Design review of a minibinder against (R)-specific enoyl-CoA hydratase

The target was a bacterial (R)-specific enoyl-CoA hydratase.

Target sequence: MDGAVSGVPFAVGQRAEFRRTVTEADLVNFAGVSGDYNPLHTDVQYAGRSRFGERVAHGMLLGAYVSAVLGNRLPGPGAILLSCSLRFLRPTRVGDTVTVWVEVAGVREDKPVVTLRVGCTNQRDEPVVEGEAVCLWEPVEVR

Starting binder sequence: GEEEFLRRVEEAIREGMEEEGLDDEEVEEELERAFREMPREIIRDVREQGWALVVFIFRLKDGRLIMFRFNFERDGDDIDIDLKVEELS

Co-folded model of the target and the binder:
């Protein structure tokens, strides 16, 4: 049935990524937009006495980077996030460079739903975030 | 062990959902399933590095986007579980 197939333009193994150095401005801006002012992210003296020895990025700042790849690149414009699970494996600090990646893991035949593996690795090739996202593909046609 | 850890996680999920007024069986089942698949890894991470952080985000049928943020921390021989449930949209 033609109306039953998803017809999405994605294939298992398709991948997108971008690379970003985490800045102090990123921490400040994310605290502002999220309301997460945990002093581990915002207070140099407090974080200096912590187990991390300095401020660390919000785990969800990296989640926001994942969201950016999903929304901008793969699946891209028209993607609606249905669910996302993220496991945070290592802290990220100002000055770290992360590679944010997503990879198509599955495409449903009956619905326009795409499952992607997602994650971040740092400049030492260590995994920082790993997870999964499920997106509905619902692009809006524009000229 | 793993059974007691899972029982405490399930209790935290139930309490967090109740506190936020959420009654969504599919979300609850998915959270419980996810933790049944990886309790050993979380326990190991907390034991070795002192912490673990796991986040789930679900879009409910009514369109709301809900975040479940699990923060696990070593507390002696035990694991302290902190769940924060927030509406994102």
């Amino acid at each position: 049935m033609d109306g039953a197939v998803s017809g999405v333009p994605f294939a298992v193994g398709q991948r997108a990524e971008f690379r970003r150095t985490v800045t102090e401005a990123d921490l400040v801006n994310f605290a502002g937009v999220s309301g997460d002012y945990n002093p581990l992210h915002t207070d140099v003296q407090y974080a200096g006495r912590s187990r991390f020895g300095e401020r660390v990025a919000h785990g969800m700042l990296l989640g926001a980077y994942v969201s950016a790849v999903l929304g901008n690149r793969l699946p891209g414009p028209g993607a609606i996030l249905l669910s996302c699970s993220l496991r945070f494996l290592r802290p990220t600090r100002v000055g770290d460079t992360v590679t944010v990646w997503v990879e198509v893991a599955g495409v449903r035949e009956d619905k326009p739903v795409v499952t992607l593996r997602v994650g971040c690795t740092n400049q030492r090739d260590e995994p920082v975030v790993e997870g999964e996202a499920v997106c509905l593909w619902e692009p809006v046609e524009v000229r | 062990g793993e059974e007691e850890f899972l029982r405490r996680v399930e209790e935290a999920i139930r309490e967090g959902m109740e506190e936020e007024g959420l009654d969504d069986e599919e979300v609850e089942e998915e959270l419980e399933r996810a933790f049944r698949e990886m309790p050993r890894e979380i326990i190991r991470d907390v034991r070795e590095q002192g912490w673990a952080l796991v986040v789930f985000i679900f879009r409910l049928k009514d369109g709301r986007l809900i975040m479940f943020r699990f923060n696990f921390e070593r507390d002696g021989d035990d694991i302290d579980i902190d769940l924060k449930v927030e509406e994102l949209s």

All structures and binding outcomes here are predictions from modeled complexes, not measurements.

The first trial introduced Val55Ala, and predicted binding was looser than for the parent, meaning the best design so far. Val55, on the binder's first strand, packed against the target's Met60 and Phe88 while its backbone hydrogen-bonded to that of the target's Leu86. The alanine variant could not be placed reliably on the target. Alanine keeps the backbone groups, so the missing nonpolar bulk was a likely cause, perhaps along with its weaker preference for strands.

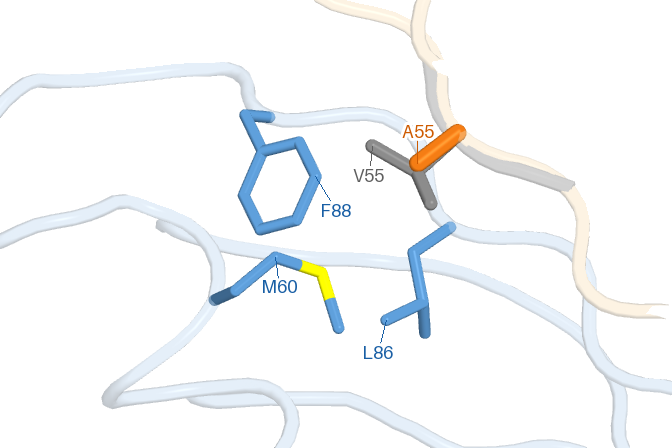
Val55Ala laid onto the parent's pose, with the old side chain in gray, the new one in orange and the target's Met60, Leu86 and Phe88 in blue. Here and below, any dashes link polar atoms that lie close in one sampled model; only those that persist from model to model count as bonds in the text.

Applied to the parent, Val55Ser was predicted to disfavor binding, and its position on the target was also uncertain. Serine is small and polar, and its hydroxyl would probably find little to hydrogen-bond with between the target's Met60 and Phe88.

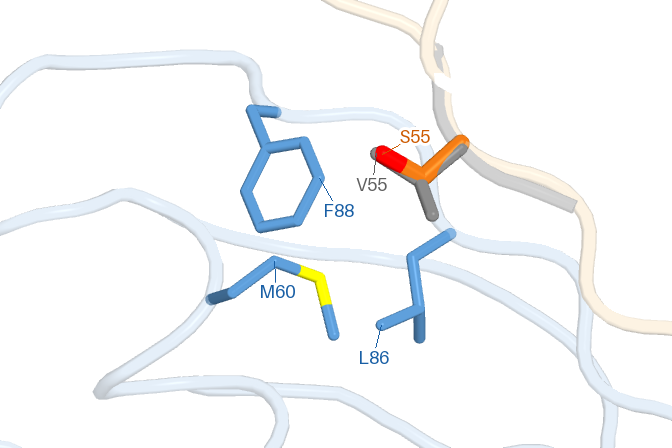
Val55Ser laid onto the parent's pose, with the target's Met60, Leu86 and Phe88.

The Phe58Leu form of the binder was predicted to grip the target less tightly. Phe58, further along the first strand, had rested against the target's Ser83, and with leucine no dependable complex emerged. Both phenylalanine and leucine are hydrophobic, which suggested that the ring's size or flatness mattered, either at that contact or within the binder's own fold.

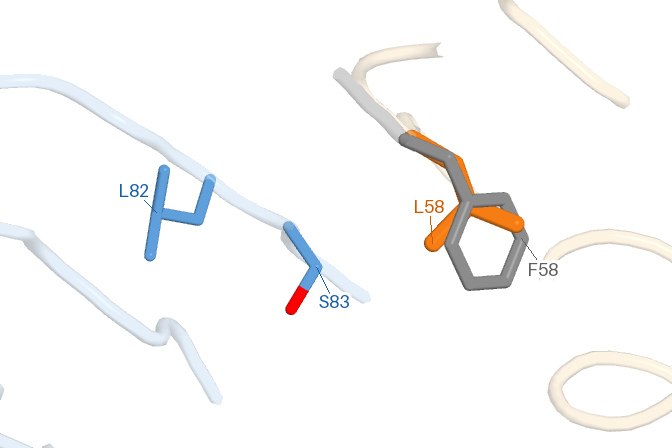
Phe58Leu with the target's Leu82 and Ser83.

With Val55His, the modeled interaction was undermined, and the binder had no well-defined placement. Histidine supplies more bulk than valine, but as a flat ring with polar nitrogens. It probably matched neither the shape nor the nonpolar character of the space beside the target's Met60 and Phe88.

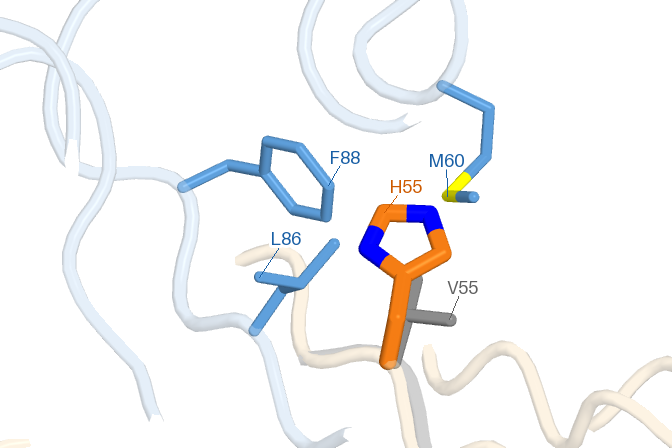
Val55His laid onto the parent's pose, with the target's Met60, Leu86 and Phe88.

Benchmarked against the parent, the Glu41Met variant ranked lower for predicted binding. Glu41, in the binder's third helix, only grazed the target's Arg87, and the methionine variant could not be docked with any certainty. A negative charge near that arginine may have helped more than so light a contact implied, since charges attract without close packing.

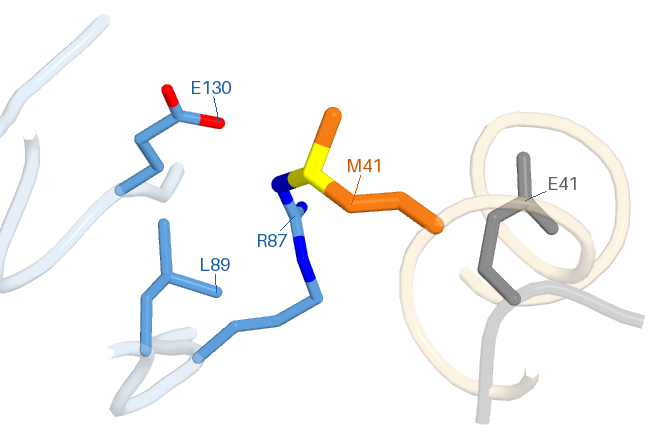
Glu41Met with the target's Arg87, Leu89 and Glu130.

Introducing Val54Asn gave looser predicted binding. Val54, on the binder's first strand, made only glancing contact with the target's Leu86 and Arg87, yet the asparagine variant lacked a reliable binding position. Asparagine is polar and a poor strand former, so it may have unsettled the stretch of binder backbone that paired with the target.

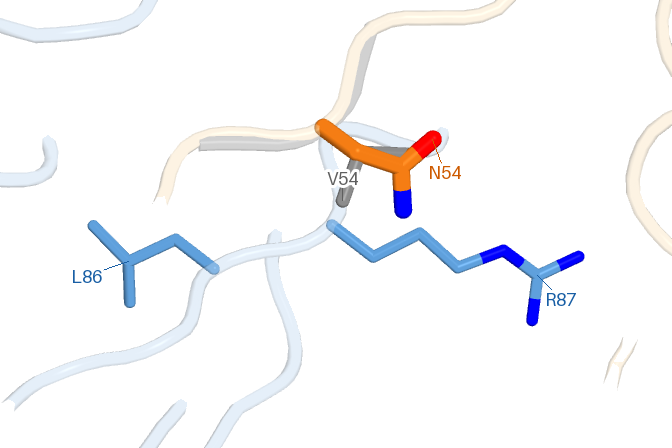
Val54Asn laid onto the parent's pose, with the target's Leu86 and Arg87.

Applied to the parent, Val55Tyr disfavored binding in the prediction and left the arrangement of the complex unclear. Tyrosine generally suits strands, so strand preference alone was unlikely to explain the results at this position. Its long ring may have been too large to sit against the target's Met60 and Phe88 while the two backbones stayed close enough to pair.

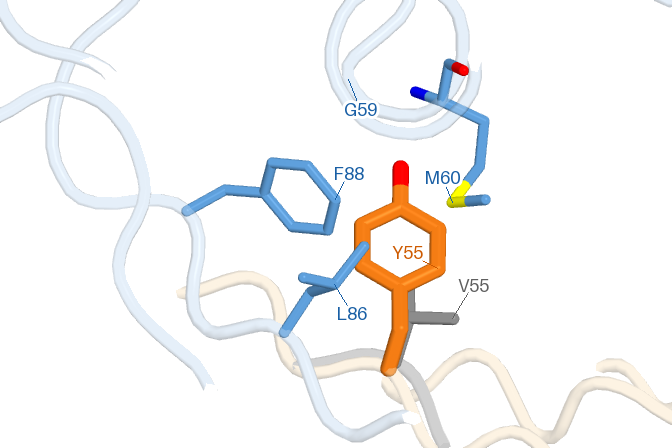
Val55Tyr laid onto the parent's pose, with the target's Gly59, Met60, Leu86 and Phe88.

The Phe56Ile form was predicted to grip the target about as tightly as the parent. Phe56, on the binder's first strand, lay against the target's Ser85, and isoleucine kept that contact. An aromatic ring was apparently dispensable here when another sizable, strand-friendly hydrophobic residue took its place. The replacement was not carried forward, and the starting design remained the parent.

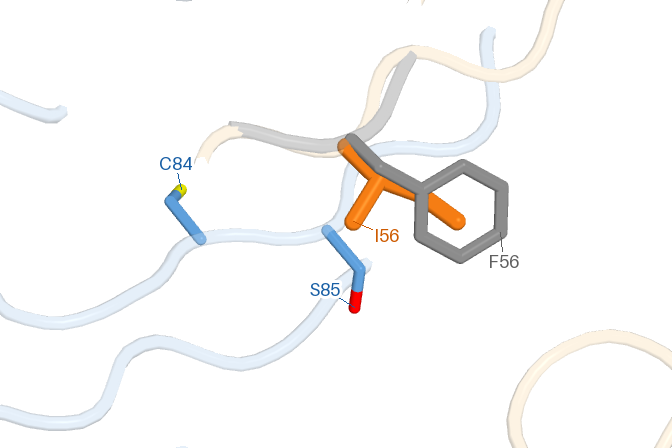
Phe56Ile with the target's Cys84 and Ser85.

Due to Arg69Gln, the modeled interaction was greatly reinforced. Arg69, on the binder's second strand, had no consistent contact with the target, and the glutamine just brushed the target's Met60. So faint a contact did not explain so large a gain. One possibility was that removing a long, charged side chain made it easier for the binder's sheet to settle against this nonpolar patch. The variant became the parent.

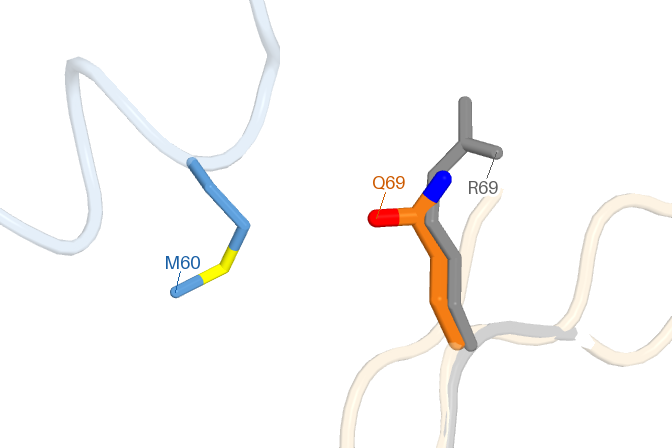
Arg69Gln with the target's Met60.

Benchmarked against that new parent, the Glu37Asn variant ranked lower for predicted binding. Position 37, in the binder's second helix, made no lasting contact with the target as either residue, so the contacts offered no explanation. Asparagine is less favorable in helices than glutamate and lacks its charge, and either difference could have acted indirectly.

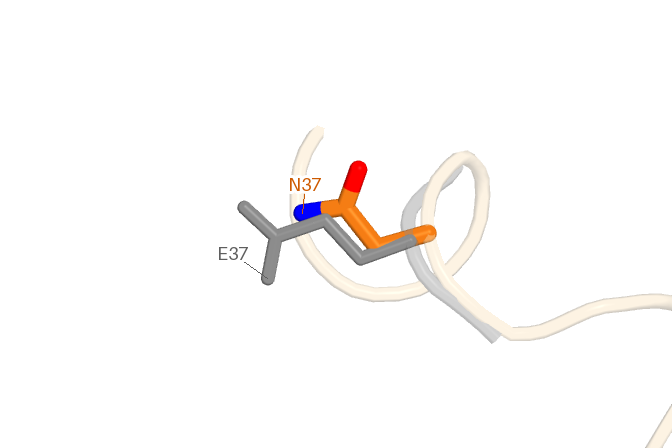
Glu37Asn, with no target residue close enough to be drawn.

When Ala34Lys was introduced, predicted binding was tighter. Ala34, also in the binder's second helix, had not engaged the target, whereas the longer, positively charged lysine reached the target's Glu132 and formed a salt bridge. Elsewhere, the binder's Glu73 gained a salt bridge with the target's Arg51, while the binder's Glu41 lost one that it had made with the target's Arg87 in the parent. The lysine's charge pairing plausibly contributed, though these other shifts may also have mattered. The replacement was kept, so the parent now carried Ala34Lys + Arg69Gln.

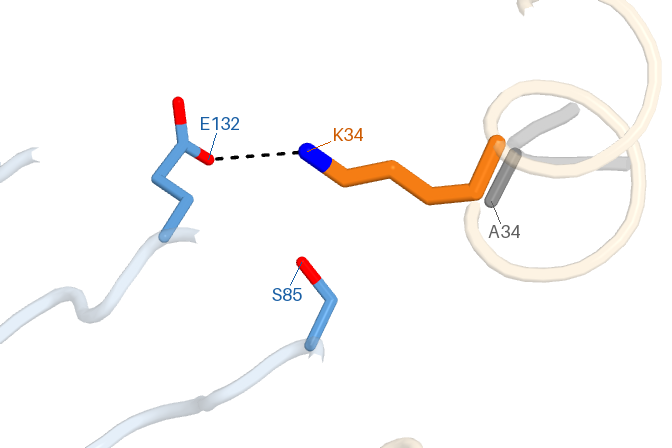
Ala34Lys with the target's Ser85 and Glu132.

Applied to this parent, Val54Leu was predicted to favor binding. Where valine had only skimmed the target's Leu86 and Arg87, leucine packed against Arg87. The stem of an arginine side chain is a run of nonpolar carbons, and leucine's extra reach probably let it use that surface. This also fitted the earlier predicted loss with polar asparagine. Nearby, the binder's Trp51 gained packing with the target's Phe88 and gave up its packing with the target's Arg51, while the binder's Phe58 came away from the target's Ser83. The parent became Ala34Lys + Val54Leu + Arg69Gln.

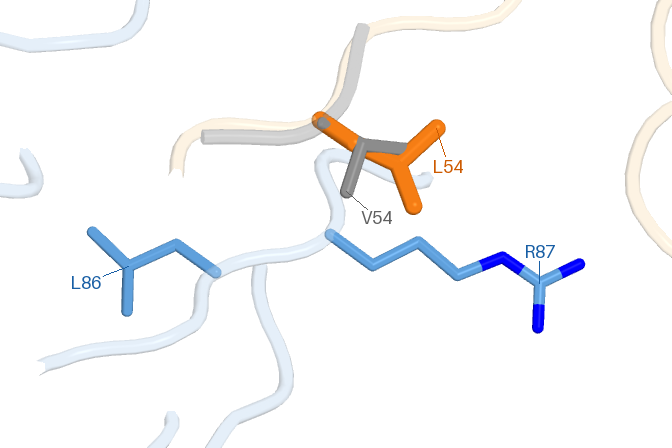
Val54Leu with the target's Leu86 and Arg87.

The Val55Asp form was predicted to grip the target far less tightly, and no trustworthy placement was found for it. Valine still packed against the target's Met60 and Phe88 in the parent. Aspartate would put a negative charge into that nonpolar contact, where shedding its surrounding water would be costly. Together with the alanine, serine, histidine and tyrosine results, this suggested a site selective for both size and hydrophobicity.

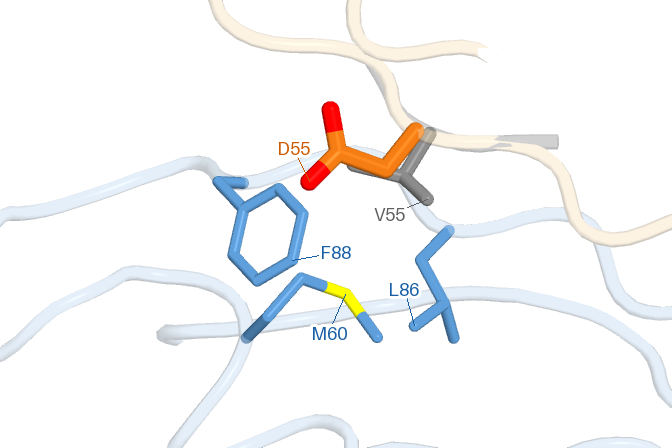
Val55Asp laid onto the parent's pose, with the target's Met60, Leu86 and Phe88.

Due to Arg59Phe, the modeled interaction was severely undermined. Arg59, on the binder's first strand, did several jobs: it packed against the target's Ile80 and Leu82, hydrogen-bonded to the backbone of the target's Leu81, and paired its own backbone with that of Leu82. The phenylalanine variant had no dependable position on the target. Its ring is nonpolar enough for such neighbors, but it is rigid and cannot donate the side-chain hydrogen bond, which may have accounted for the loss.

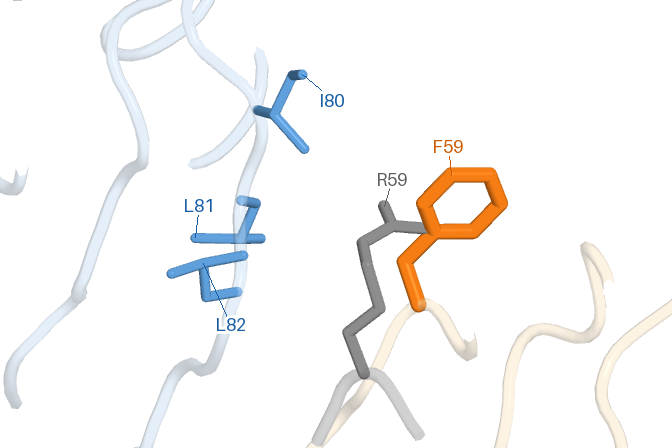
Arg59Phe with the target's Ile80, Leu81 and Leu82.

Benchmarked against the parent, the Glu73Leu variant ranked far lower for predicted binding. Glu73, on the binder's second strand, touched the target's Arg51 only lightly in this parent, and leucine made no consistent contact at all. The binder's Trp51, Ile57 and Met67 lost their packing against the target's Arg90, Cys84 and Met60, respectively. The binder's Gln49 gained a backbone hydrogen bond to the target's Arg51, and the binder's Phe58 returned to the target's Ser83, but the binder's Arg74 also came close to Arg51, placing two positive charges together. The glutamate's negative charge may therefore have helped hold this end of the binder in position.

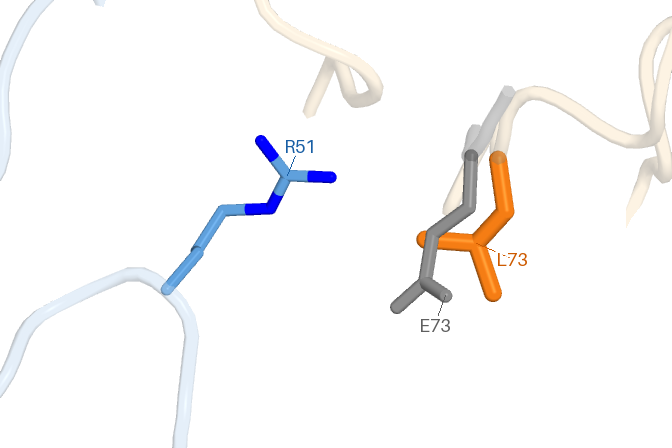
Glu73Leu with the target's Arg51.

Introducing Glu73Ile gave far looser predicted binding, with no clear placement of the binder. Isoleucine is well suited to strands, but like leucine it offers nothing to attract the target's Arg51. Two large predicted losses supported the inference that a charged or at least polar residue belonged here, however slight the glutamate's direct contact appeared.

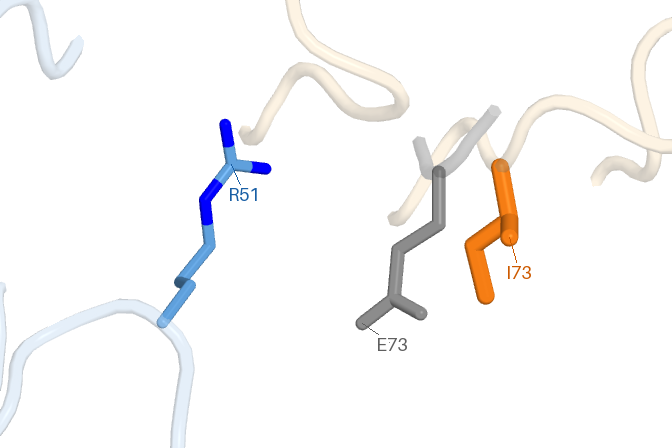
Glu73Ile with the target's Arg51.

Applied to the parent, Arg59Lys was predicted to disfavor binding strongly, and the complex was again poorly defined. Lysine retains the positive charge and a flexible stem, so charge alone did not seem sufficient. It is shorter than arginine and ends in a single amino group, which may have been unable to reach the backbone of the target's Leu81 while the stem lay against the target's Ile80 and Leu82.

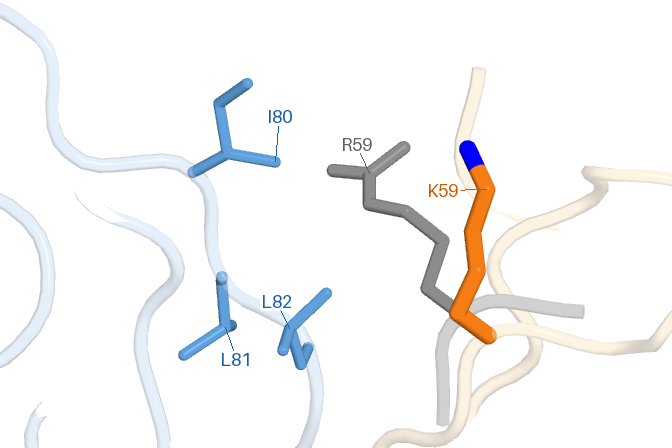
Arg59Lys laid onto the parent's pose, with the target's Ile80, Leu81 and Leu82.

The Arg59Met form was predicted to grip the target much less tightly, and it too could not be positioned reliably. Methionine resembles arginine's nonpolar stem and could in principle pack against the target's Ile80 and Leu82, but it has no donor for the target's Leu81 backbone. All three replacements at this position were consistent with a need for arginine's combination of length, packing and a broad hydrogen-bonding tip.

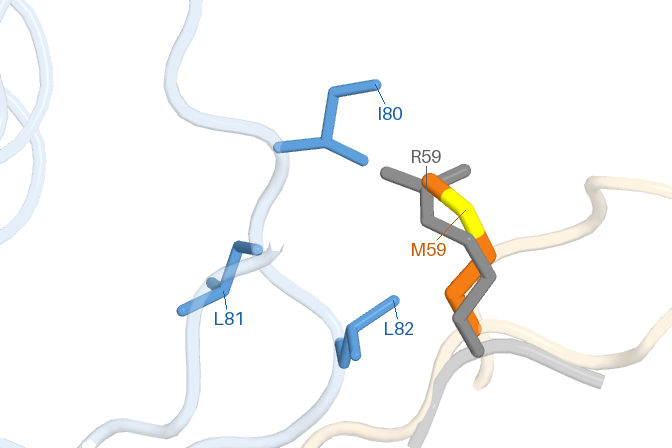
Arg59Met with the target's Ile80, Leu81 and Leu82.

The best design overall was Ala34Lys + Val54Leu + Arg69Gln. It ranked far above the starting design for predicted binding, and its interface was modeled with confidence.

Final binder sequence: GEEEFLRRVEEAIREGMEEEGLDDEEVEEELERKFREMPREIIRDVREQGWALLVFIFRLKDGRLIMFQFNFERDGDDIDIDLKVEELS

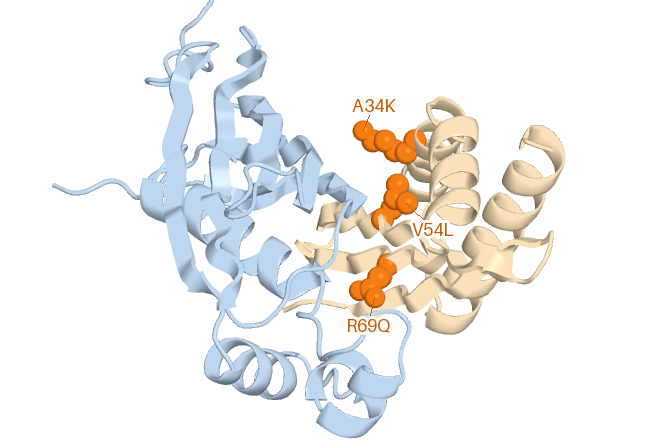
The whole final complex, with the target in pale blue, the binder in pale orange and the side chains that differ from the start as orange spheres.

The predictions favored a binder that laid a strand alongside the target's own. In the final model, the backbones of binder residues Leu53, Val55, Ile57 and Arg59 paired with target residues Phe88, Leu86, Cys84 and Leu82, respectively. The binder's Trp51 covered the target's Phe88, Leu89, Arg90 and Pro91, and the binder's Met67 lay against the target's Met60. Salt bridges joined the binder's Asp45 and Lys84 to the target's Arg87 and Asp36, respectively. Apart from Val55 and Arg59, these binder positions were never varied, so their importance rested on contacts alone.

Among the binder positions tested, the predictions favored compact, nonpolar valine at 55 over smaller, bulkier or charged residues, and arginine at 59 over even lysine. They favored leucine at 54 to pack against the target's Arg87, and phenylalanine over leucine at 58, while 56 accepted phenylalanine or isoleucine. Away from that strand, they favored glutamine over arginine at 69 and lysine over alanine at 34, although the lysine's salt bridge to the target's Glu132 was not among the final model's steady contacts. They argued against asparagine at 37 or 54, and against trading the glutamates at 41 and 73, near the target's Arg87 and Arg51, for hydrophobic residues.